The target is YafO, an mRNA interferase from Gammaproteobacteria. The site in question brings together a strand and loop near its N-terminus, parts of two helices, a further loop and strand, and the C-terminal end of the chain shown. The binder is a 120-residue nanobody (VHH).

Target sequence: MTARVFLSEGIDWTTPGNEQLVDDFKKYVIDKKLPTSFGRDAPLNRPKDALFAGLFHLHLGDFNRHTFQYHRTSDDWLIYAKGLYDSNMYLLIDVLSPDAHKQSNNIDLVKSYIAIADKFRDTF

Starting nanobody: QLQLVESGGGLVQAGGSMRLSCAASGTISNYIVGWHRQAPGKQRELVARIAGGDTFYDDSVKGRFTISRDNTKNTVYLQMNSLKVEDTAVYYCAAVTSDKDKPTILKAYWGQGTQVTVSS

Binding has not been measured; all structures and outcomes here are computed predictions. Numbering runs sequentially along each chain and follows no antibody scheme.

In the starting model, the binder's CDR3 pairs with the backbone of target Val5 and Leu7 and lays side chains against Phe6, Phe120 and Phe124. CDR2 and the framework meet target Tyr85 and Asp86. Each variant is built on and compared with the template, the best design so far.

Would F56Y be considered an affinity-maturing change?

Result: No, predicted affinity stays flat. Binder Phe56, in CDR2, rests against target Tyr85, whereas tyrosine, with its added hydroxyl, only grazes it. This ring contact seems to contribute little, and the template keeps Phe56.

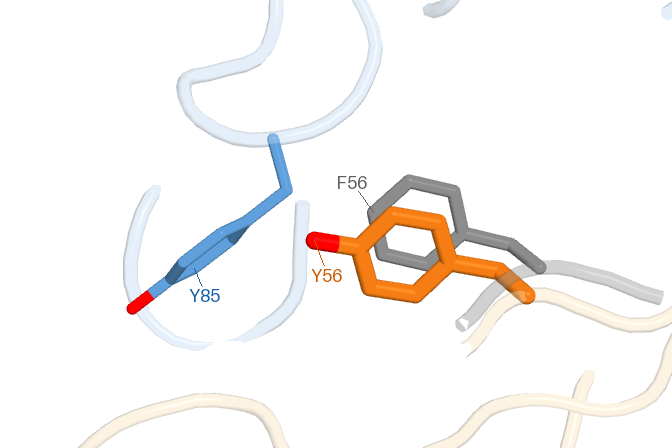
F56Y beside target Tyr85, with the old side chain in gray, the new one in orange and the target in blue. In every panel, a dashed line is a polar contact in that particular model; the text counts only contacts that most of the models share.

If the A51D variant were made, would it lose grip on the target?

Result: No, its grip is predicted to tighten. Binder Ala51, in CDR2, has no consistent partner, while aspartate forms a salt bridge with target Arg4. The backbone hydrogen bond between binder Thr104 and target Val5 is lost. The gain may come from the charge pair or simply from a polar group near the arginine. A51D joins the template.

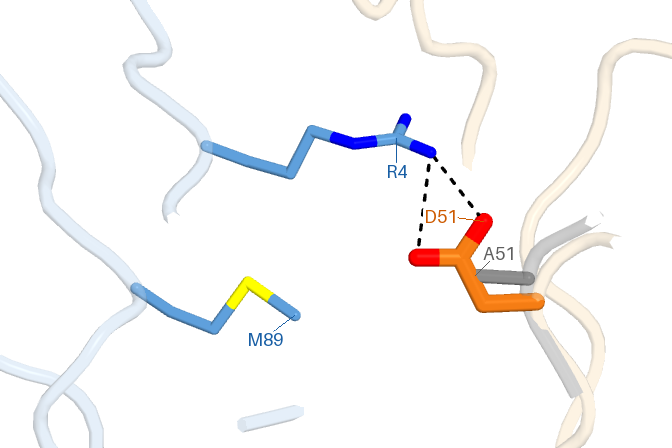
A51D with target Arg4 and Met89.

After K100W, how well does this binder bind?

Result: Probably less well than before, according to the prediction. Binder Lys100, in CDR3, hardly reaches target Arg4, while tryptophan lies against it. Binder Ile32, His36 and Phe56 also gain packing, so the contacts do not explain the decline. Lys100 stays.

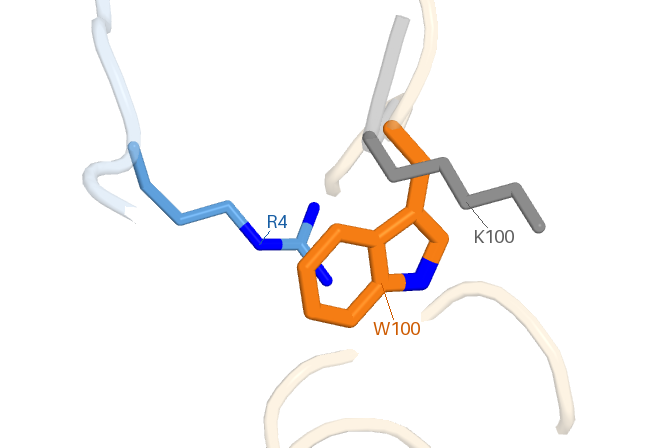
K100W next to target Arg4.

Evaluate the effect of V96S on the affinity of the binder for the target.

Result: No discernible effect on computed affinity. Binder Val96, in CDR3, touches target Phe6, Thr123 and Phe124, and the smaller, polar serine keeps only Phe124. New contacts elsewhere may compensate, including a hydrogen bond from binder Arg49 to the backbone of target Thr123. The template is unchanged.

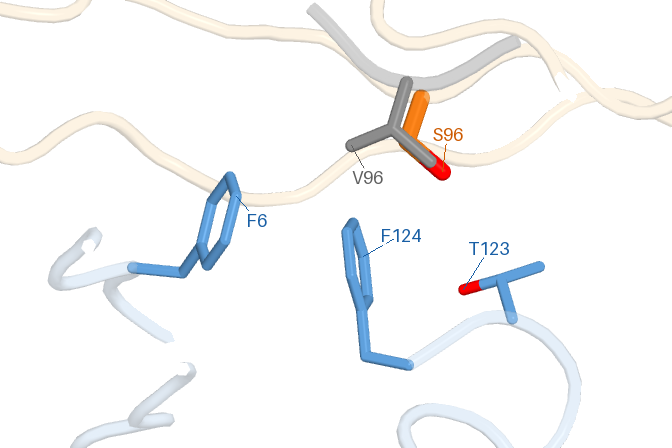
V96S among target Phe6, Thr123 and Phe124.

Would A108P be a step backward for this binder?

Result: No, the prediction is more like standing still. Alanine and proline at this CDR3 position both just brush target Thr123, and proline's backbone constraint brings no apparent benefit or cost. Ala108 is retained.

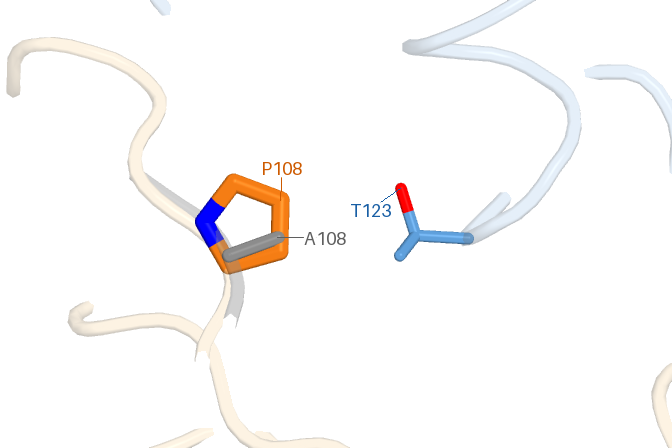
A108P near target Thr123.

Would L106F leave the binder binding the target any differently from the template?

Result: Yes, it is predicted to bind far more strongly. Binder Leu106, in CDR3, sits against target Phe6, Leu91 and Phe120. Phenylalanine gives up Leu91, keeps the other two and reaches target Lys119 and Phe124, with the backbone hydrogen bond to Leu7 intact. Binder Pro103 also picks up target Lys26. The broad, flat ring probably fills this phenylalanine-lined patch better than leucine can. L106F is carried forward.

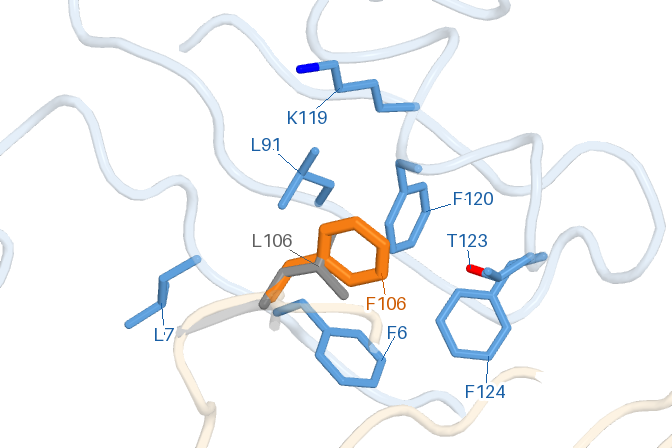
L106F with target Phe6, Leu7, Leu91, Lys119, Phe120 and Phe124.

Would T104S+I105R be considered an affinity-maturing change?

Result: No, it erodes predicted affinity. In CDR3, serine preserves the backbone hydrogen bond of binder Thr104 to target Leu7. Binder Ile105 lies on target Leu7 and Glu9; arginine keeps Glu9 but trades the Leu7 packing for hydrogen bonds to the backbone of Ser8 and Ile11. Framework His36 and Leu46 lose their hydrogen bonds to target Asp122 and Tyr85. These losses may outweigh the new bonds, though neither mutation can be blamed alone. Neither is kept.

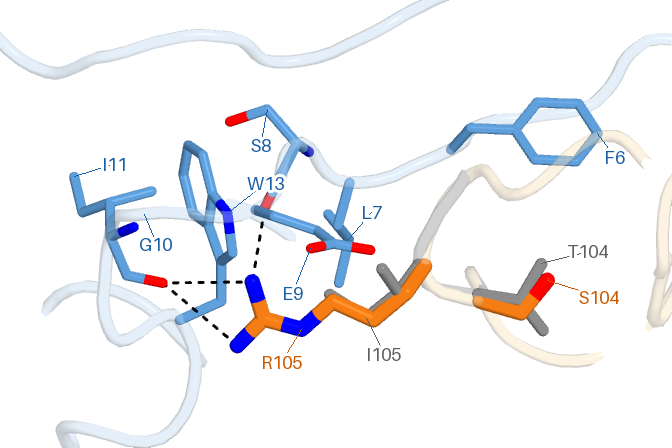
T104S+I105R along target Leu7, Ser8, Glu9 and Ile11.

If the I32L+R49S variant were made, would it lose grip on the target?

Result: Yes, its grip is expected to loosen. In CDR1, leucine keeps the contact of binder Ile32 with target Phe124 and adds Met89. In CDR2, binder Arg49 forms a salt bridge with target Asp86 and leans on Phe124, whereas serine only skims Met1. Other contacts shift too: binder Asp54 gains a salt bridge to target Arg4, and binder Leu46 loses its hydrogen bond to target Tyr85. Removing the arginine is a plausible cause, but it is not tested separately. The template stands.

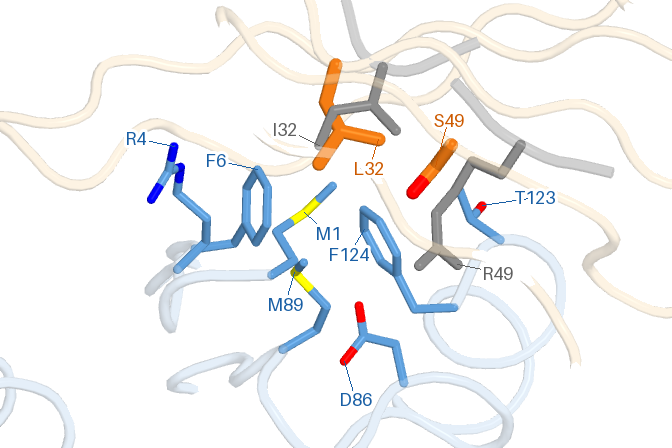
I32L+R49S with target Met1, Asp86, Met89 and Phe124.

After D54M, how well does this binder bind?

Result: Probably about as well as before, as modelled. Binder Asp54, in CDR2, contacts target Met1, and methionine does the same. A nonpolar partner seems to offer no advantage at this end of the target chain, and Asp54 remains.

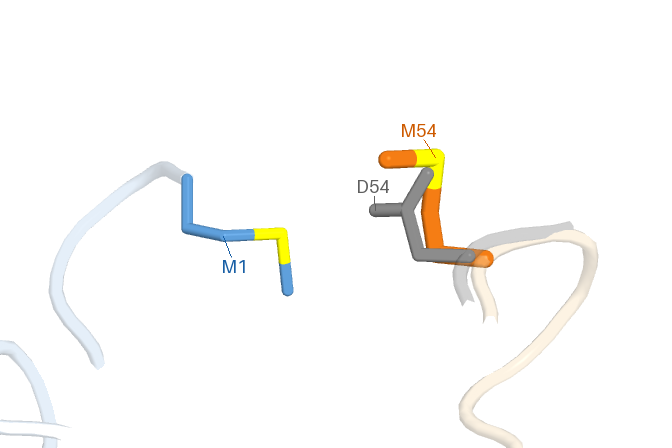
D54M beside target Met1.

Evaluate the effect of F106I on the affinity of the binder for the target.

Result: Predicted affinity decreases sharply. Isoleucine keeps the backbone hydrogen bond to target Leu7 and touches Phe6, Leu91 and Phe120, as leucine did, but loses Lys119 and Phe124. With both aliphatic residues faring much worse than phenylalanine, this CDR3 position appears to need the ring's reach and shape as well as hydrophobicity. Phe106 stays in the template.

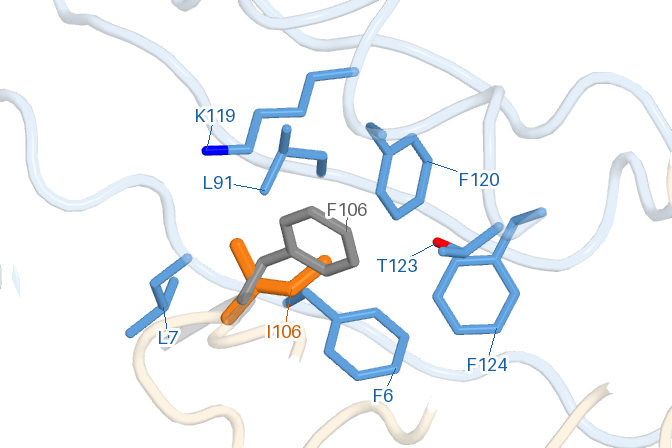
F106I with target Phe6, Leu91, Lys119, Phe120 and Phe124.

Would V96Y be a step backward for this binder?

Result: No, in the model it amounts to standing still. Tyrosine gives up valine's contact with target Phe6, stays against Thr123 and Phe124, and adds a hydrogen bond to Thr123. Binder His36 and Arg49 also gain hydrogen bonds to that threonine, while binder Trp110 loses contact with it and Leu46 loses its bond to target Tyr85. Gains and losses may cancel. Val96 is retained.

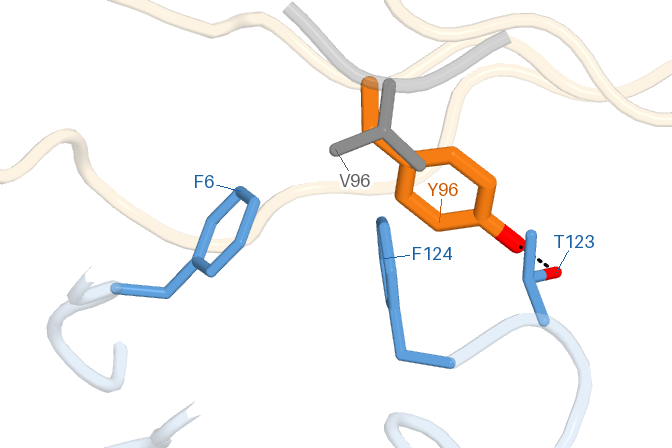
V96Y among target Phe6, Thr123 and Phe124.

Would T97Y+I105Y leave the binder binding the target any differently from the template?

Result: Yes, more strongly in the prediction. Both mutations lie in CDR3. Binder position 97 has only a glancing contact with target Phe6, before and after. Binder Tyr105 keeps isoleucine's packing against target Leu7 and Glu9 and extends it to Ser8 and Trp13. Wider coverage of this loop could explain the improvement, but the credit belongs to the pair. Both mutations enter the template.

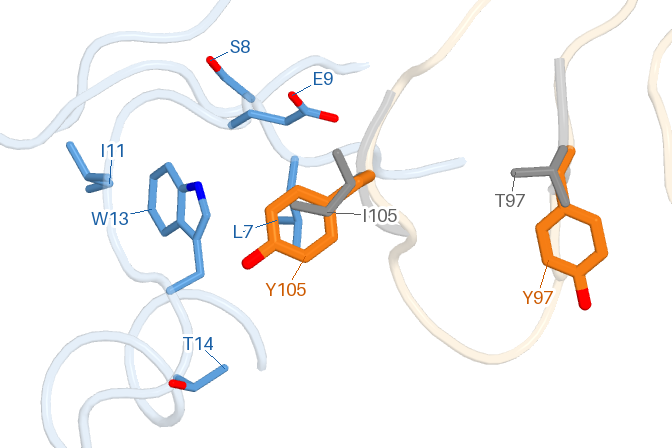
T97Y+I105Y with target Leu7, Ser8, Glu9 and Trp13.

Would K100E be considered an affinity-maturing change?

Result: No, computed affinity stays flat. In this template, binder Lys100 places a positive charge close to target Arg4. Glutamate removes that pairing of like charges, but scarcely touches the arginine and forms no salt bridge. The repulsion is probably minor, and Lys100 is kept.

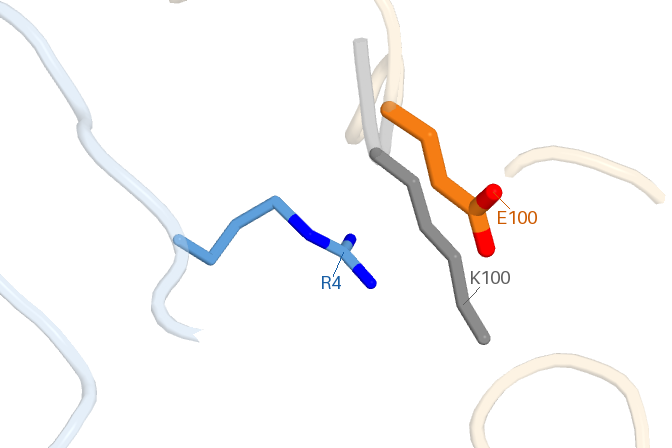
K100E next to target Arg4.

If the D51S variant were made, would it lose grip on the target?

Result: No, its modelled grip stays the same. The salt bridge from binder Asp51 to target Arg4 gives way to a marginal contact. The bridge thus looks dispensable in this template, despite the earlier gain from A51D. A small polar residue may suffice, or the altered CDR3 may make the position matter less. Asp51 stays.

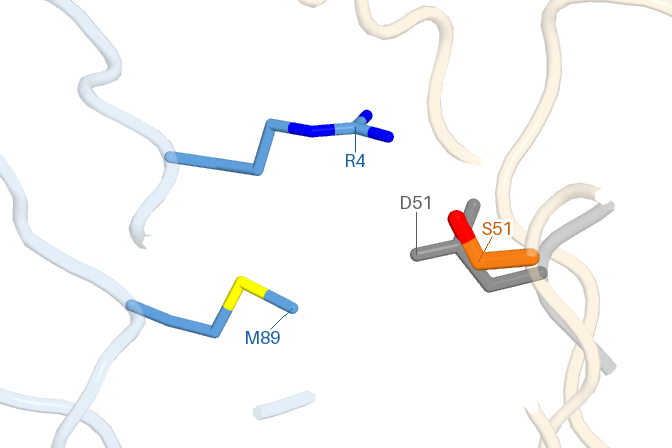
D51S with target Arg4 and Met89.

After D54L, how well does this binder bind?

Result: Probably about as well as before, by prediction. Binder Asp54 has no lasting target contact in this template, and leucine only brushes target Met1. As with methionine, a hydrophobic side chain seems to find little to hold here. The mutation is not adopted.

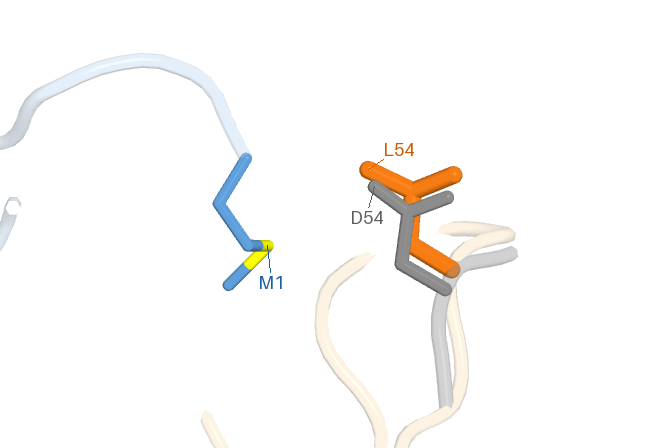
D54L near target Met1.

Evaluate the effect of P103V on the affinity of the binder for the target.

Result: No discernible effect on predicted affinity. Binder Pro103, in CDR3, nestles against target Val5, Leu7, Val22 and Lys26. Valine keeps these partners and adds Phe6, suggesting that a compact nonpolar side chain serves with or without proline's ring. The template keeps Pro103.

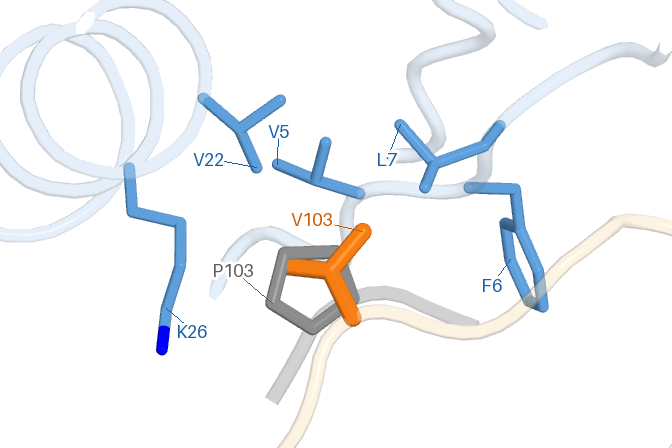
P103V among target Val5, Phe6, Leu7, Val22 and Lys26.

Would V96I+D101P be a step backward for this binder?

Result: Yes, predicted binding worsens. Both CDR3 positions keep their partners: isoleucine meets target Phe6, Thr123 and Phe124, and proline retains the backbone hydrogen bond to target Lys26. The contacts leave the decline unexplained. Crowding, a stiffer loop or the lost negative charge could each contribute. Neither mutation is carried forward.

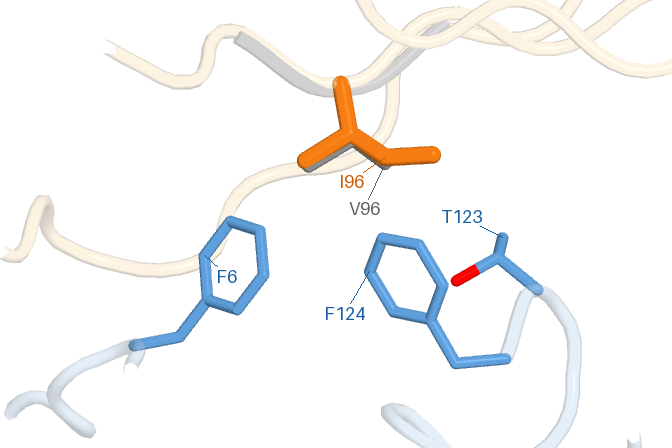
V96I with target Phe6, Thr123 and Phe124.

Would S98L leave the binder binding the target any differently from the template?

Result: No, essentially no differently in the model. Binder Ser98, in CDR3, hydrogen-bonds to target Arg4 and touches Phe6; leucine lies against both without the bond. Binder Asp101 also loses its hydrogen bond to target Lys26, and some nearby packing shifts. The added nonpolar contact may offset these losses. Ser98 remains.

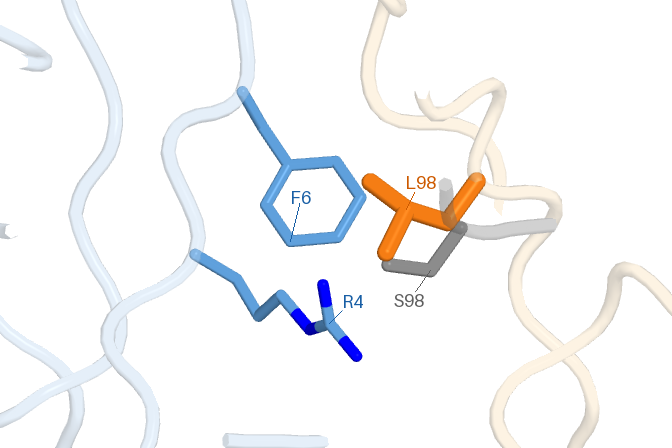
S98L beside target Arg4 and Phe6.

The best design overall carries A51D+T97Y+I105Y+L106F. It ranks far above the starting nanobody in predicted binding, and its interface is modelled with confidence.

Final nanobody: QLQLVESGGGLVQAGGSMRLSCAASGTISNYIVGWHRQAPGKQRELVARIDGGDTFYDDSVKGRFTISRDNTKNTVYLQMNSLKVEDTAVYYCAAVYSDKDKPTYFKAYWGQGTQVTVSS

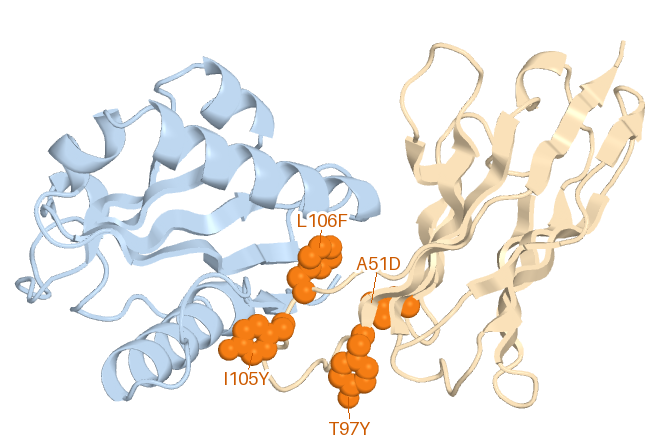
The whole final complex, with the target in pale blue, the binder in pale orange and the side chains that differ from the start as orange spheres.

Against YafO, the predictions favor a CDR3 that pairs with the backbone of target Leu7 and covers the nonpolar surface around it. The clearest preference is for phenylalanine at binder position 106, among target Phe6, Phe120 and Phe124. Binder Tyr105, spanning target Leu7 to Trp13, is favored in combination with Tyr97, and a compact nonpolar residue suits binder position 103.

Around this core, the models favor keeping binder Arg49 opposite target Asp86, although the evidence comes from a double mutation, and a small polar residue at binder position 51 near target Arg4. Binder position 96 accepts valine, serine or tyrosine, and the mutations tried at 54, 56, 98 and 108 make little difference.

The predictions argue against leucine or isoleucine at binder position 106, tryptophan at 100, and the combinations T104S+I105R, I32L+R49S and V96I+D101P.